User: The target is 2-amino-4-hydroxy-6-hydroxymethyldihydropteridine diphosphokinase from a Chloroflexota bacterium.

Target sequence: MVEAYLGLGSNLGDRAANLWEAVRRLHRAPDCSVERVSRLYETEPVGPVRQTWFLNAVIAVETMLSPLELLNTVKAIEHDMGRPAEGAAERWGPRVIDIDVLLYGEAEVLSDALVVPHPELWNRRFVLAPLQDVLPAGALAERAHARLREIGELPVVRLRAPGSPVDRV

Starting minibinder: MTKEEFEALSLEEQKAVREEVKFKKYLAAMEKLKNGNPEDLTIEDLQNLAMAMIAPDAFERLRRR

Folding the sequences together gives this model.
Amino acid sequence: MVEAYLGLGSNLGDRAANLWEAVRRLHRAPDCSVERVSRLYETEPVGPVRQTWFLNAVIAVETMLSPLELLNTVKAIEHDMGRPAEGAAERWGPRVIDIDVLLYGEAEVLSDALVVPHPELWNRRFVLAPLQDVLPAGALAERAHARLREIGELPVVRLRAPGSPVDRV
Amino acid sequence: MTKEEFEALSLEEQKAVREEVKFKKYLAAMEKLKNGNPEDLTIEDLQNLAMAMIAPDAFERLRRR
């Protein structure tokens, strides 16, 4: 069993429902068990505008899957959730769900298909903020906290306004 | 159960054991929520409450026990 960390994002449709559906699918997947879920964060879109704000979270997953098998599971979930009527959405538009492999235990993976730790992990506020919620106390948690202070306050990342206690995770 | 006994379980059995532990933590967090102000909940309490959303079928089965 290895503890992996996955980043989740949605900026289309019912963003919270999309995140929870992805988390449930990951929990049901063979050889996977979701152990912790961060609070939900809203993230200001960057780049060419006319996108809605993202909703982001990070989860901790216990798994027997290899890093590549985990990636394939993630990609299957993204595909199955993000596939509207065949054709149009594959070529254009924001995704219903994005799932990134951020960390896989203490492993380093360098391949054409997968790089772990995720190469942008330490540069993304929308990763670092929720990651702090699920990392155990220790050096990585301290690094994430310190890094979040170092990289400035933009783009905006903030806790989602609470609707219920469950929505705040 | 010992660590060695747990590690000898199948992956599905290990998952069921973890789900039972999470259900107990969920019940504790629910009791805290019922008895207090939602603002007093820790991140861990919120994570434990969220498990009902993540494993609803497992929690329903455990609730009947």

Reply: The structures are computed rather than measured, so every effect on binding is a prediction.

User: What does E39D/A55V do to the binder?

Reply: Predicted binding is reduced, with no reliable placement on the target. Both edits lie in loops, where Glu39 has no lasting contact and Ala55 only brushes target His27. Branched valine may crowd that spot, but the effects can't be separated.

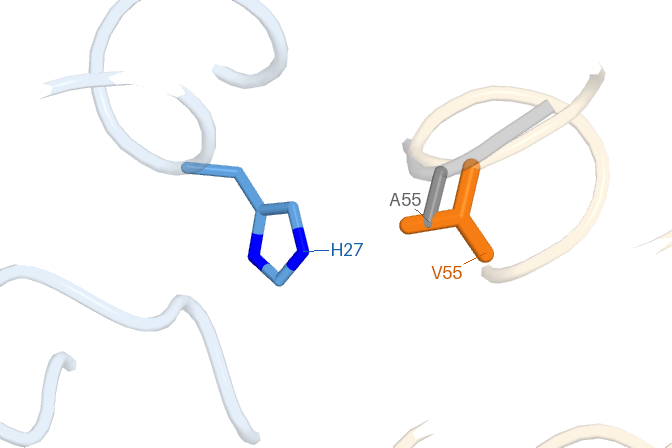
A55V beside target His27, with old side chains gray, new ones orange and target residues blue. In every panel, a dashed line is a polar contact in that particular model; the text follows the consensus of the predictions, so the two can differ.

User: How does L11K/P38K/Q47G compare with the start?

Reply: It comes out far behind in the prediction, with its docking uncertain. Binder Leu11 rests against target Asp31 and Met64, while Gln47 touches target Arg36 and hydrogen-bonds to the Asp133 backbone. Gly47 has no side chain for that job and may loosen helix 3.

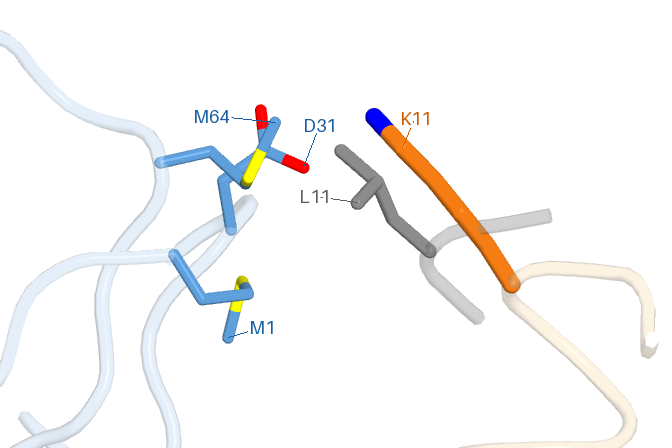
L11K with target Met1, Asp31 and Met64.

User: And E19K/E39L?

Reply: This is expected to hurt badly, and no convincing complex forms. Binder Glu19, in helix 2, hydrogen-bonds to target His27. Lysine reverses the charge and cannot accept such a bond, though Leu39 may also contribute.

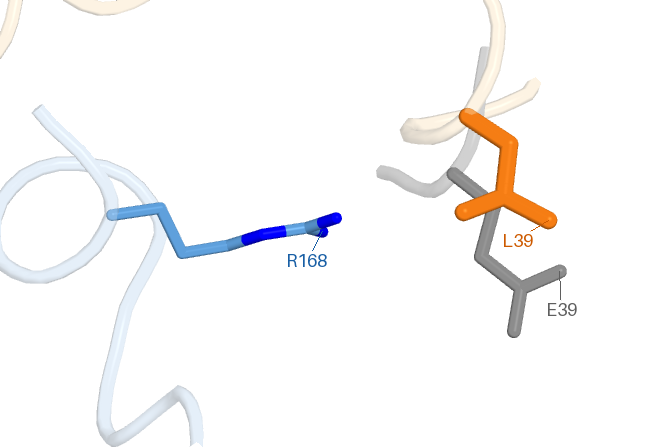
E39L, overlaid on the earlier pose, near target Arg168.

User: What about I43L/Q47N/M51F, all in helix 3?

Reply: It comes out ahead in the prediction and becomes the running best. Leu43 keeps isoleucine's contacts with target Arg39 and Asp133. The shorter Asn47 still touches target Arg36, but its hydrogen bond moves from the Asp133 backbone to that of Val37, on a strand. Phe51 gives up methionine's faint contacts, and binder Ile54 loses target Trp20. The new bond may help, but no edit earns credit alone.

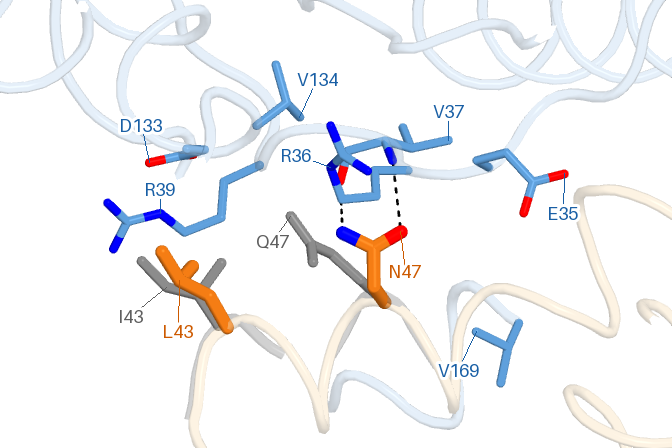
Q47N and I43L with target Arg36, Val37, Arg39 and Asp133.

User: What happens when E19Q/P56V is added?

Reply: The variant is expected to be a much weaker binder, with no dependable pose. Gln19 removes the charge from the partner of target His27, and Val56 replaces a proline lying against target Arg24. Proline suits the start of a helix, so helix 4 may suffer too.

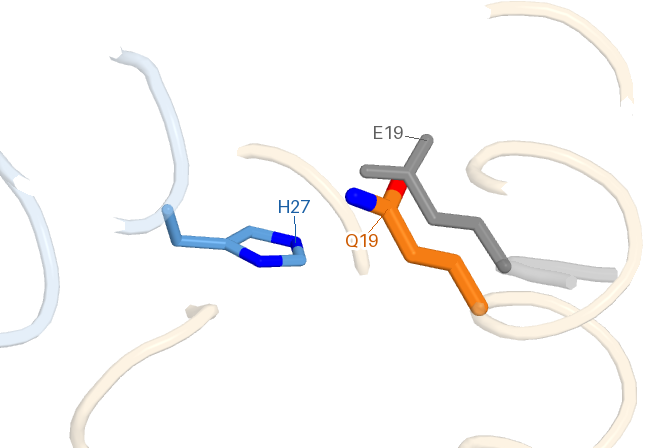
E19Q beside target His27.

User: And M53A by itself?

Reply: It is predicted to be deleterious. Ala53 keeps the main-chain hydrogen bond to target Arg24 and touches Val169, but loses methionine's contact with Trp20. Binder Phe51 and Ile54 pick up target His27 and Trp20 respectively, which apparently cannot replace a long, flexible side chain against the tryptophan.

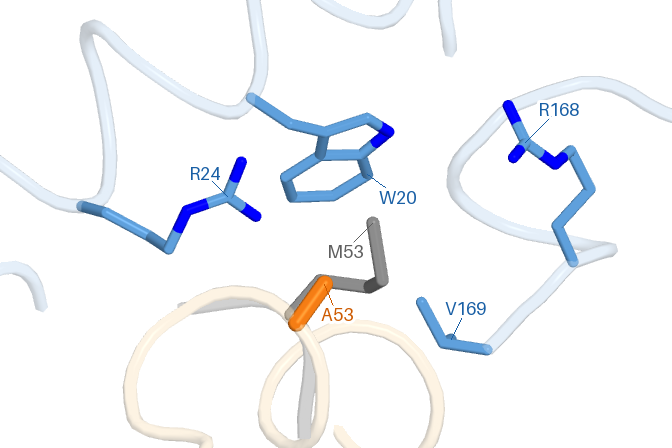
M53A with target Trp20, Arg24, Arg168 and Val169.

User: What does I54Y do?

Reply: Predicted binding is improved, making this the running best. Binder Ile54 sits between a target helix and neighboring strands, touching Val23, His27, Val34 and Val37. Tyrosine keeps these and reaches Trp20, so its ring probably fills this largely nonpolar patch better. Binder Lys22 also gains a salt bridge to target Glu35 and shifts its backbone bond from Glu35 to Val34.

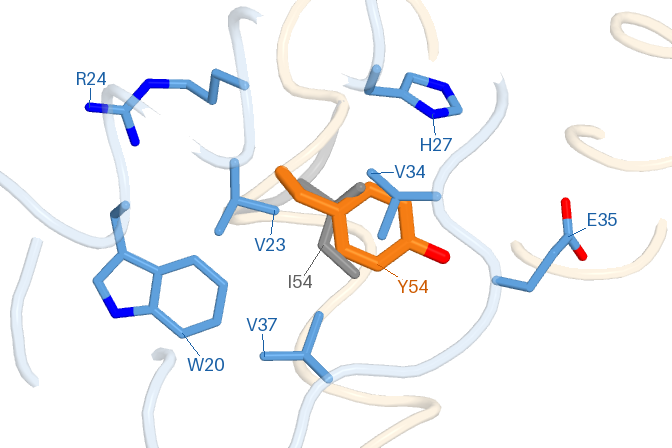
I54Y among target Trp20, Val23, His27, Val34 and Val37.

User: How does L43E/M53L fare?

Reply: Predicted binding is sharply reduced, and the placement is unreliable. Glu43 brings a negative charge near target Asp133, which Arg39 may not offset. Branched Leu53 may also fit less well where methionine meets target Trp20, Pro165 and Val169.

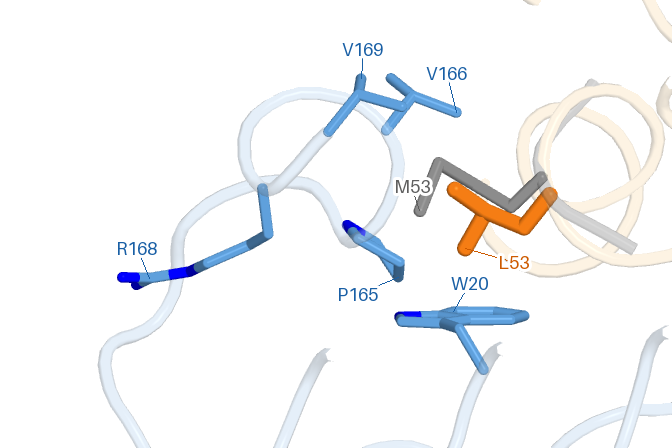
M53L, overlaid on the earlier pose, with target Trp20, Pro165 and Val169.

User: And A52L?

Reply: It is predicted to be neutral and isn't carried forward. Neither side chain at this helix 3 position holds a contact with the target, so the added bulk seems to go unused.

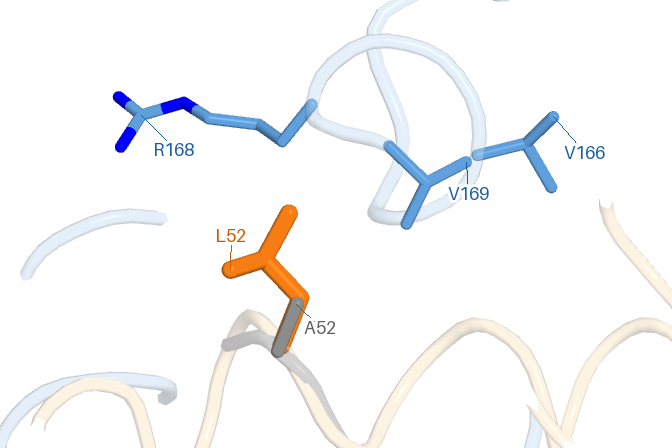
A52L near target Val166, Arg168 and Val169.

User: What about E19D/A50L/M53A?

Reply: The trio falls far behind in the prediction. Asp19 still bonds to target His27, and Leu50 adds Val37 to its Trp20 contact. But Ala53 loses target Pro165 and Val169, and binder Tyr54 loses Trp20. M53A is already unfavorable alone, and the larger Leu50 may displace the tyrosine.

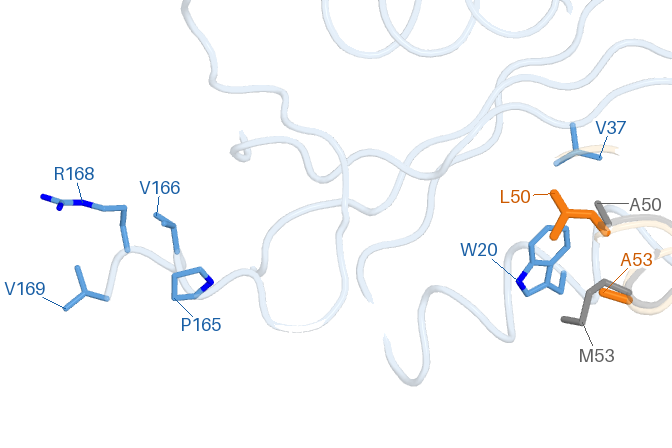
M53A and A50L with target Trp20, Val37, Pro165 and Val169.

User: What is the effect of L43S?

Reply: It is expected to hurt greatly. Binder Leu43 lies against target Arg39 and Asp133, whereas serine holds neither. Charged residues have carbon-rich stems, and covering these probably takes a sizable nonpolar side chain.

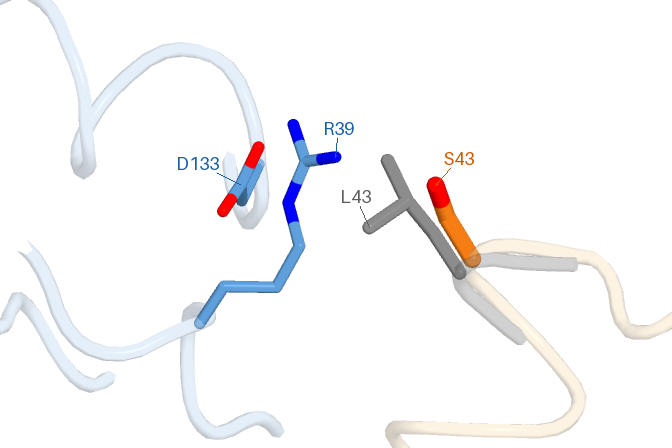
L43S with target Arg39 and Asp133.

User: And K22F/N47L/A55D?

Reply: This is expected to be a far weaker binder, and it finds no settled position. Phe22 cannot make lysine's salt bridge to target Glu35 or its bond to the Val34 backbone, nor can Leu47 bond to the Val37 backbone. Asp55 adds charge against target His27. Any of these could contribute.

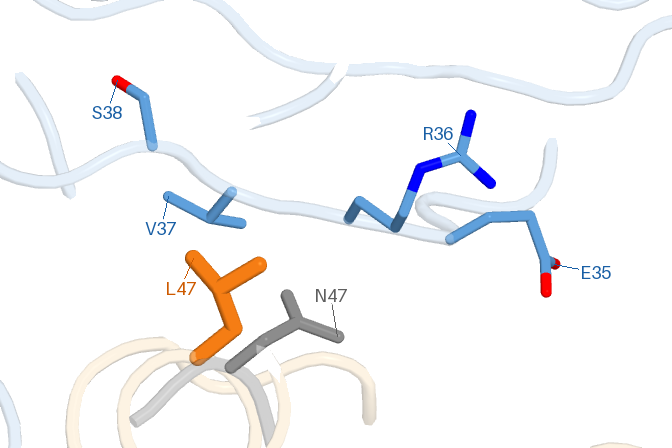
N47L, overlaid on the earlier pose, with target Glu35, Arg36, Val37 and Ser38.

User: How about L11G/K22H in helix 2?

Reply: The pair is predicted to be beneficial and becomes the running best. Gly11 only grazes target Met64, where leucine sat firmly. His22 hydrogen-bonds to target Glu35, replacing the salt bridge and Val34 bond. Binder Glu12 and Lys15 gain bonds to the backbones of target Asp31 and Ala29 respectively, although Glu12 nears a like charge. The helix may settle closer to this loop, but neither edit is isolated.

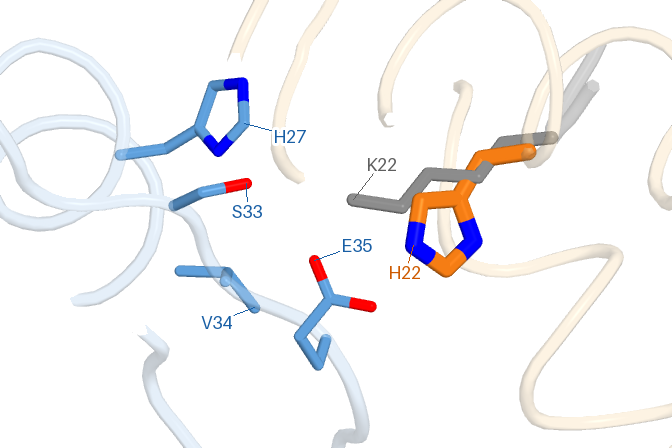
K22H with target His27, Ser33, Val34 and Glu35.

User: What follows from G11A/Y54T?

Reply: Predicted binding is greatly reduced, with no trustworthy pose. Ala11 adds just a methyl at the interface's edge. The likelier cause is Thr54, which seems too small to span target Trp20, Val23, His27 and Val37 or keep the bond tyrosine now makes to the Val34 backbone.

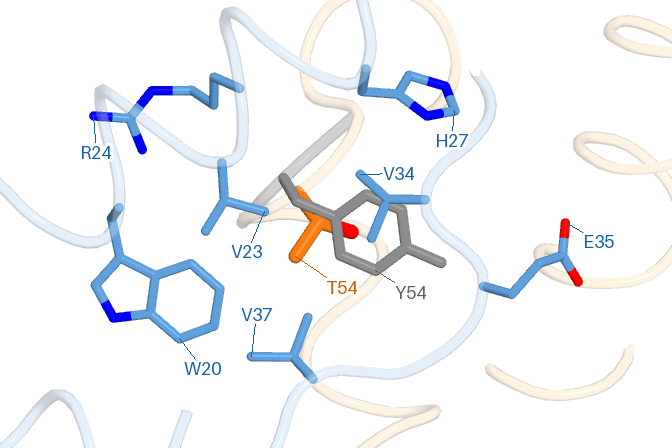
Y54T, overlaid on the earlier pose, with target Trp20, Val23, His27, Val34 and Val37.

User: And K15Y/E19M/L43A?

Reply: It comes out well behind in the prediction and docks differently. Binder Lys15 bonds to the backbones of target His27, Ala29 and Cys32, and Glu19 to His27 itself, but Tyr15 and Met19 hold no contact. Ala43 meets target Trp20 instead of Arg39 and Asp133. Losing anchors on both helices plausibly explains the move.

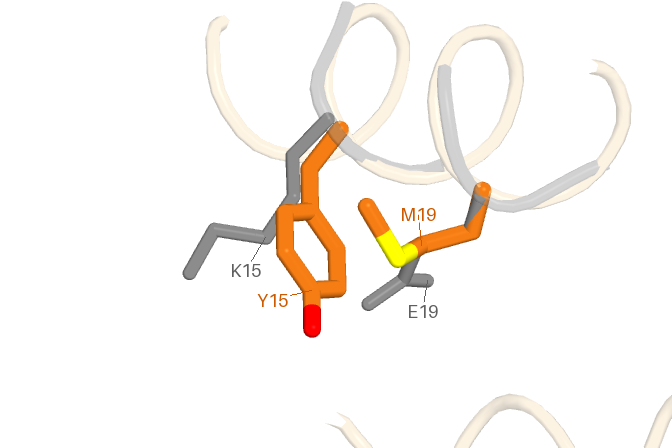
K15Y and E19M, with the old binder overlaid on the new pose and no target residue near enough to draw.

User: What does L49E/Y54T give?

Reply: It is predicted to be strongly deleterious, leaving the docking in doubt. Glu49 puts a charge where leucine touches nonpolar target Val169, and Thr54 again removes the ring. Both Y54T variants fare poorly, which implicates that edit without isolating it.

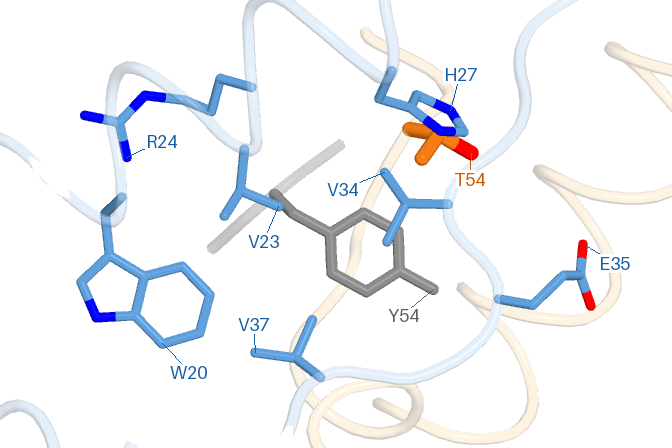
Y54T, overlaid on the earlier pose, among target Trp20, Val23, His27 and Val34.

User: How about Q14M/E19Q/D57S?

Reply: These are expected to hurt severely, and no clear pose emerges. Binder Gln14 only skims target Met1 and Met64, as Asp57 does Arg28. Gln19 again alters the partner of target His27, a plausible cause, though position 19 never changes alone.

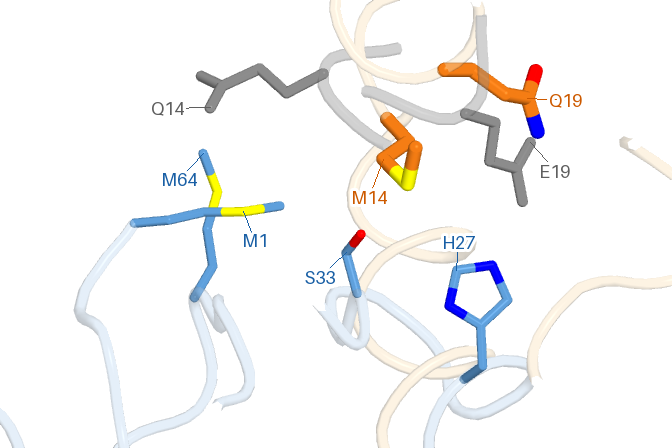
E19Q and Q14M, overlaid on the earlier pose, with target Met1, His27, Ser33 and Met64.

User: And Q14N?

Reply: Predicted binding is much reduced, and the binder shifts. Asn14 holds no contact, binder Glu19 and His22 stop resting against target His27 and Glu35, and Asn47 loses a bond to the Glu35 backbone. Glutamine's faint contacts don't explain so large an effect, though asparagine's poorer fit in helices might.

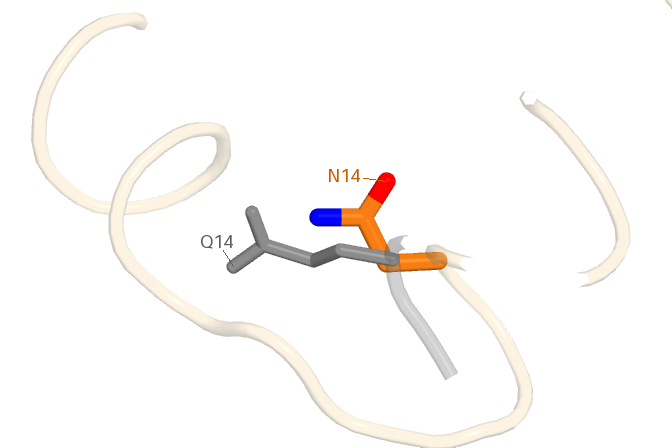
Q14N, with the old binder overlaid on the new pose and no target residue near enough to draw.

User: Which design is best overall?

Reply: The one carrying L11G/K22H/I43L/Q47N/M51F/I54Y, which comes out far ahead of the start in the prediction and has a confidently modeled interface.

Its sequence: MTKEEFEALSGEEQKAVREEVHFKKYLAAMEKLKNGNPEDLTLEDLNNLAFAMYAPDAFERLRRR

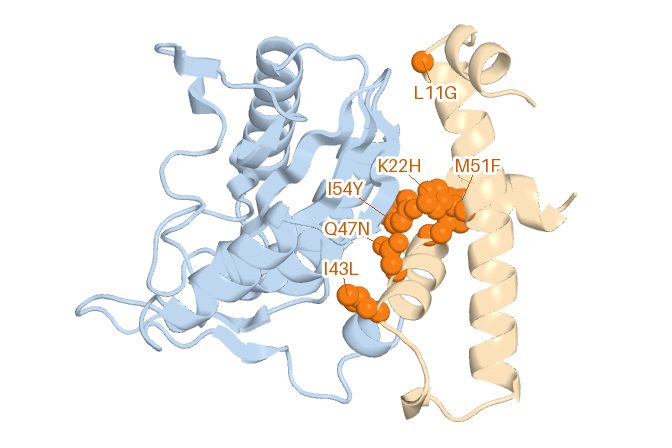
The final complex, with the target pale blue, the binder pale orange and changed side chains as orange spheres.

User: What does this target want from a binder?

Reply: The predictions favor nonpolar coverage from helix 3: an aromatic Tyr54 across target Trp20, Val23, His27, Val34 and Val37, a long Met53 against Trp20, and leucine or isoleucine at 43 against Arg39 and Asp133. Binder Ala50, Leu49 and Pro56 extend this onto target Trp20, Val169 and Arg24, respectively.

Around that core they favor polar partners, though most evidence comes from combined edits. Binder Lys15 and Asn47 bond to exposed target backbone, Glu19 to His27, and His22 to Glu35, while binder Arg18 forms salt bridges with target Glu35 and Glu62.

They argue against shrinking binder positions 43, 53 or 54, shortening Gln14 to asparagine, and, less certainly, replacing Glu19 or swapping the polar anchors for nonpolar side chains. Extra bulk at 52 brings no predicted gain.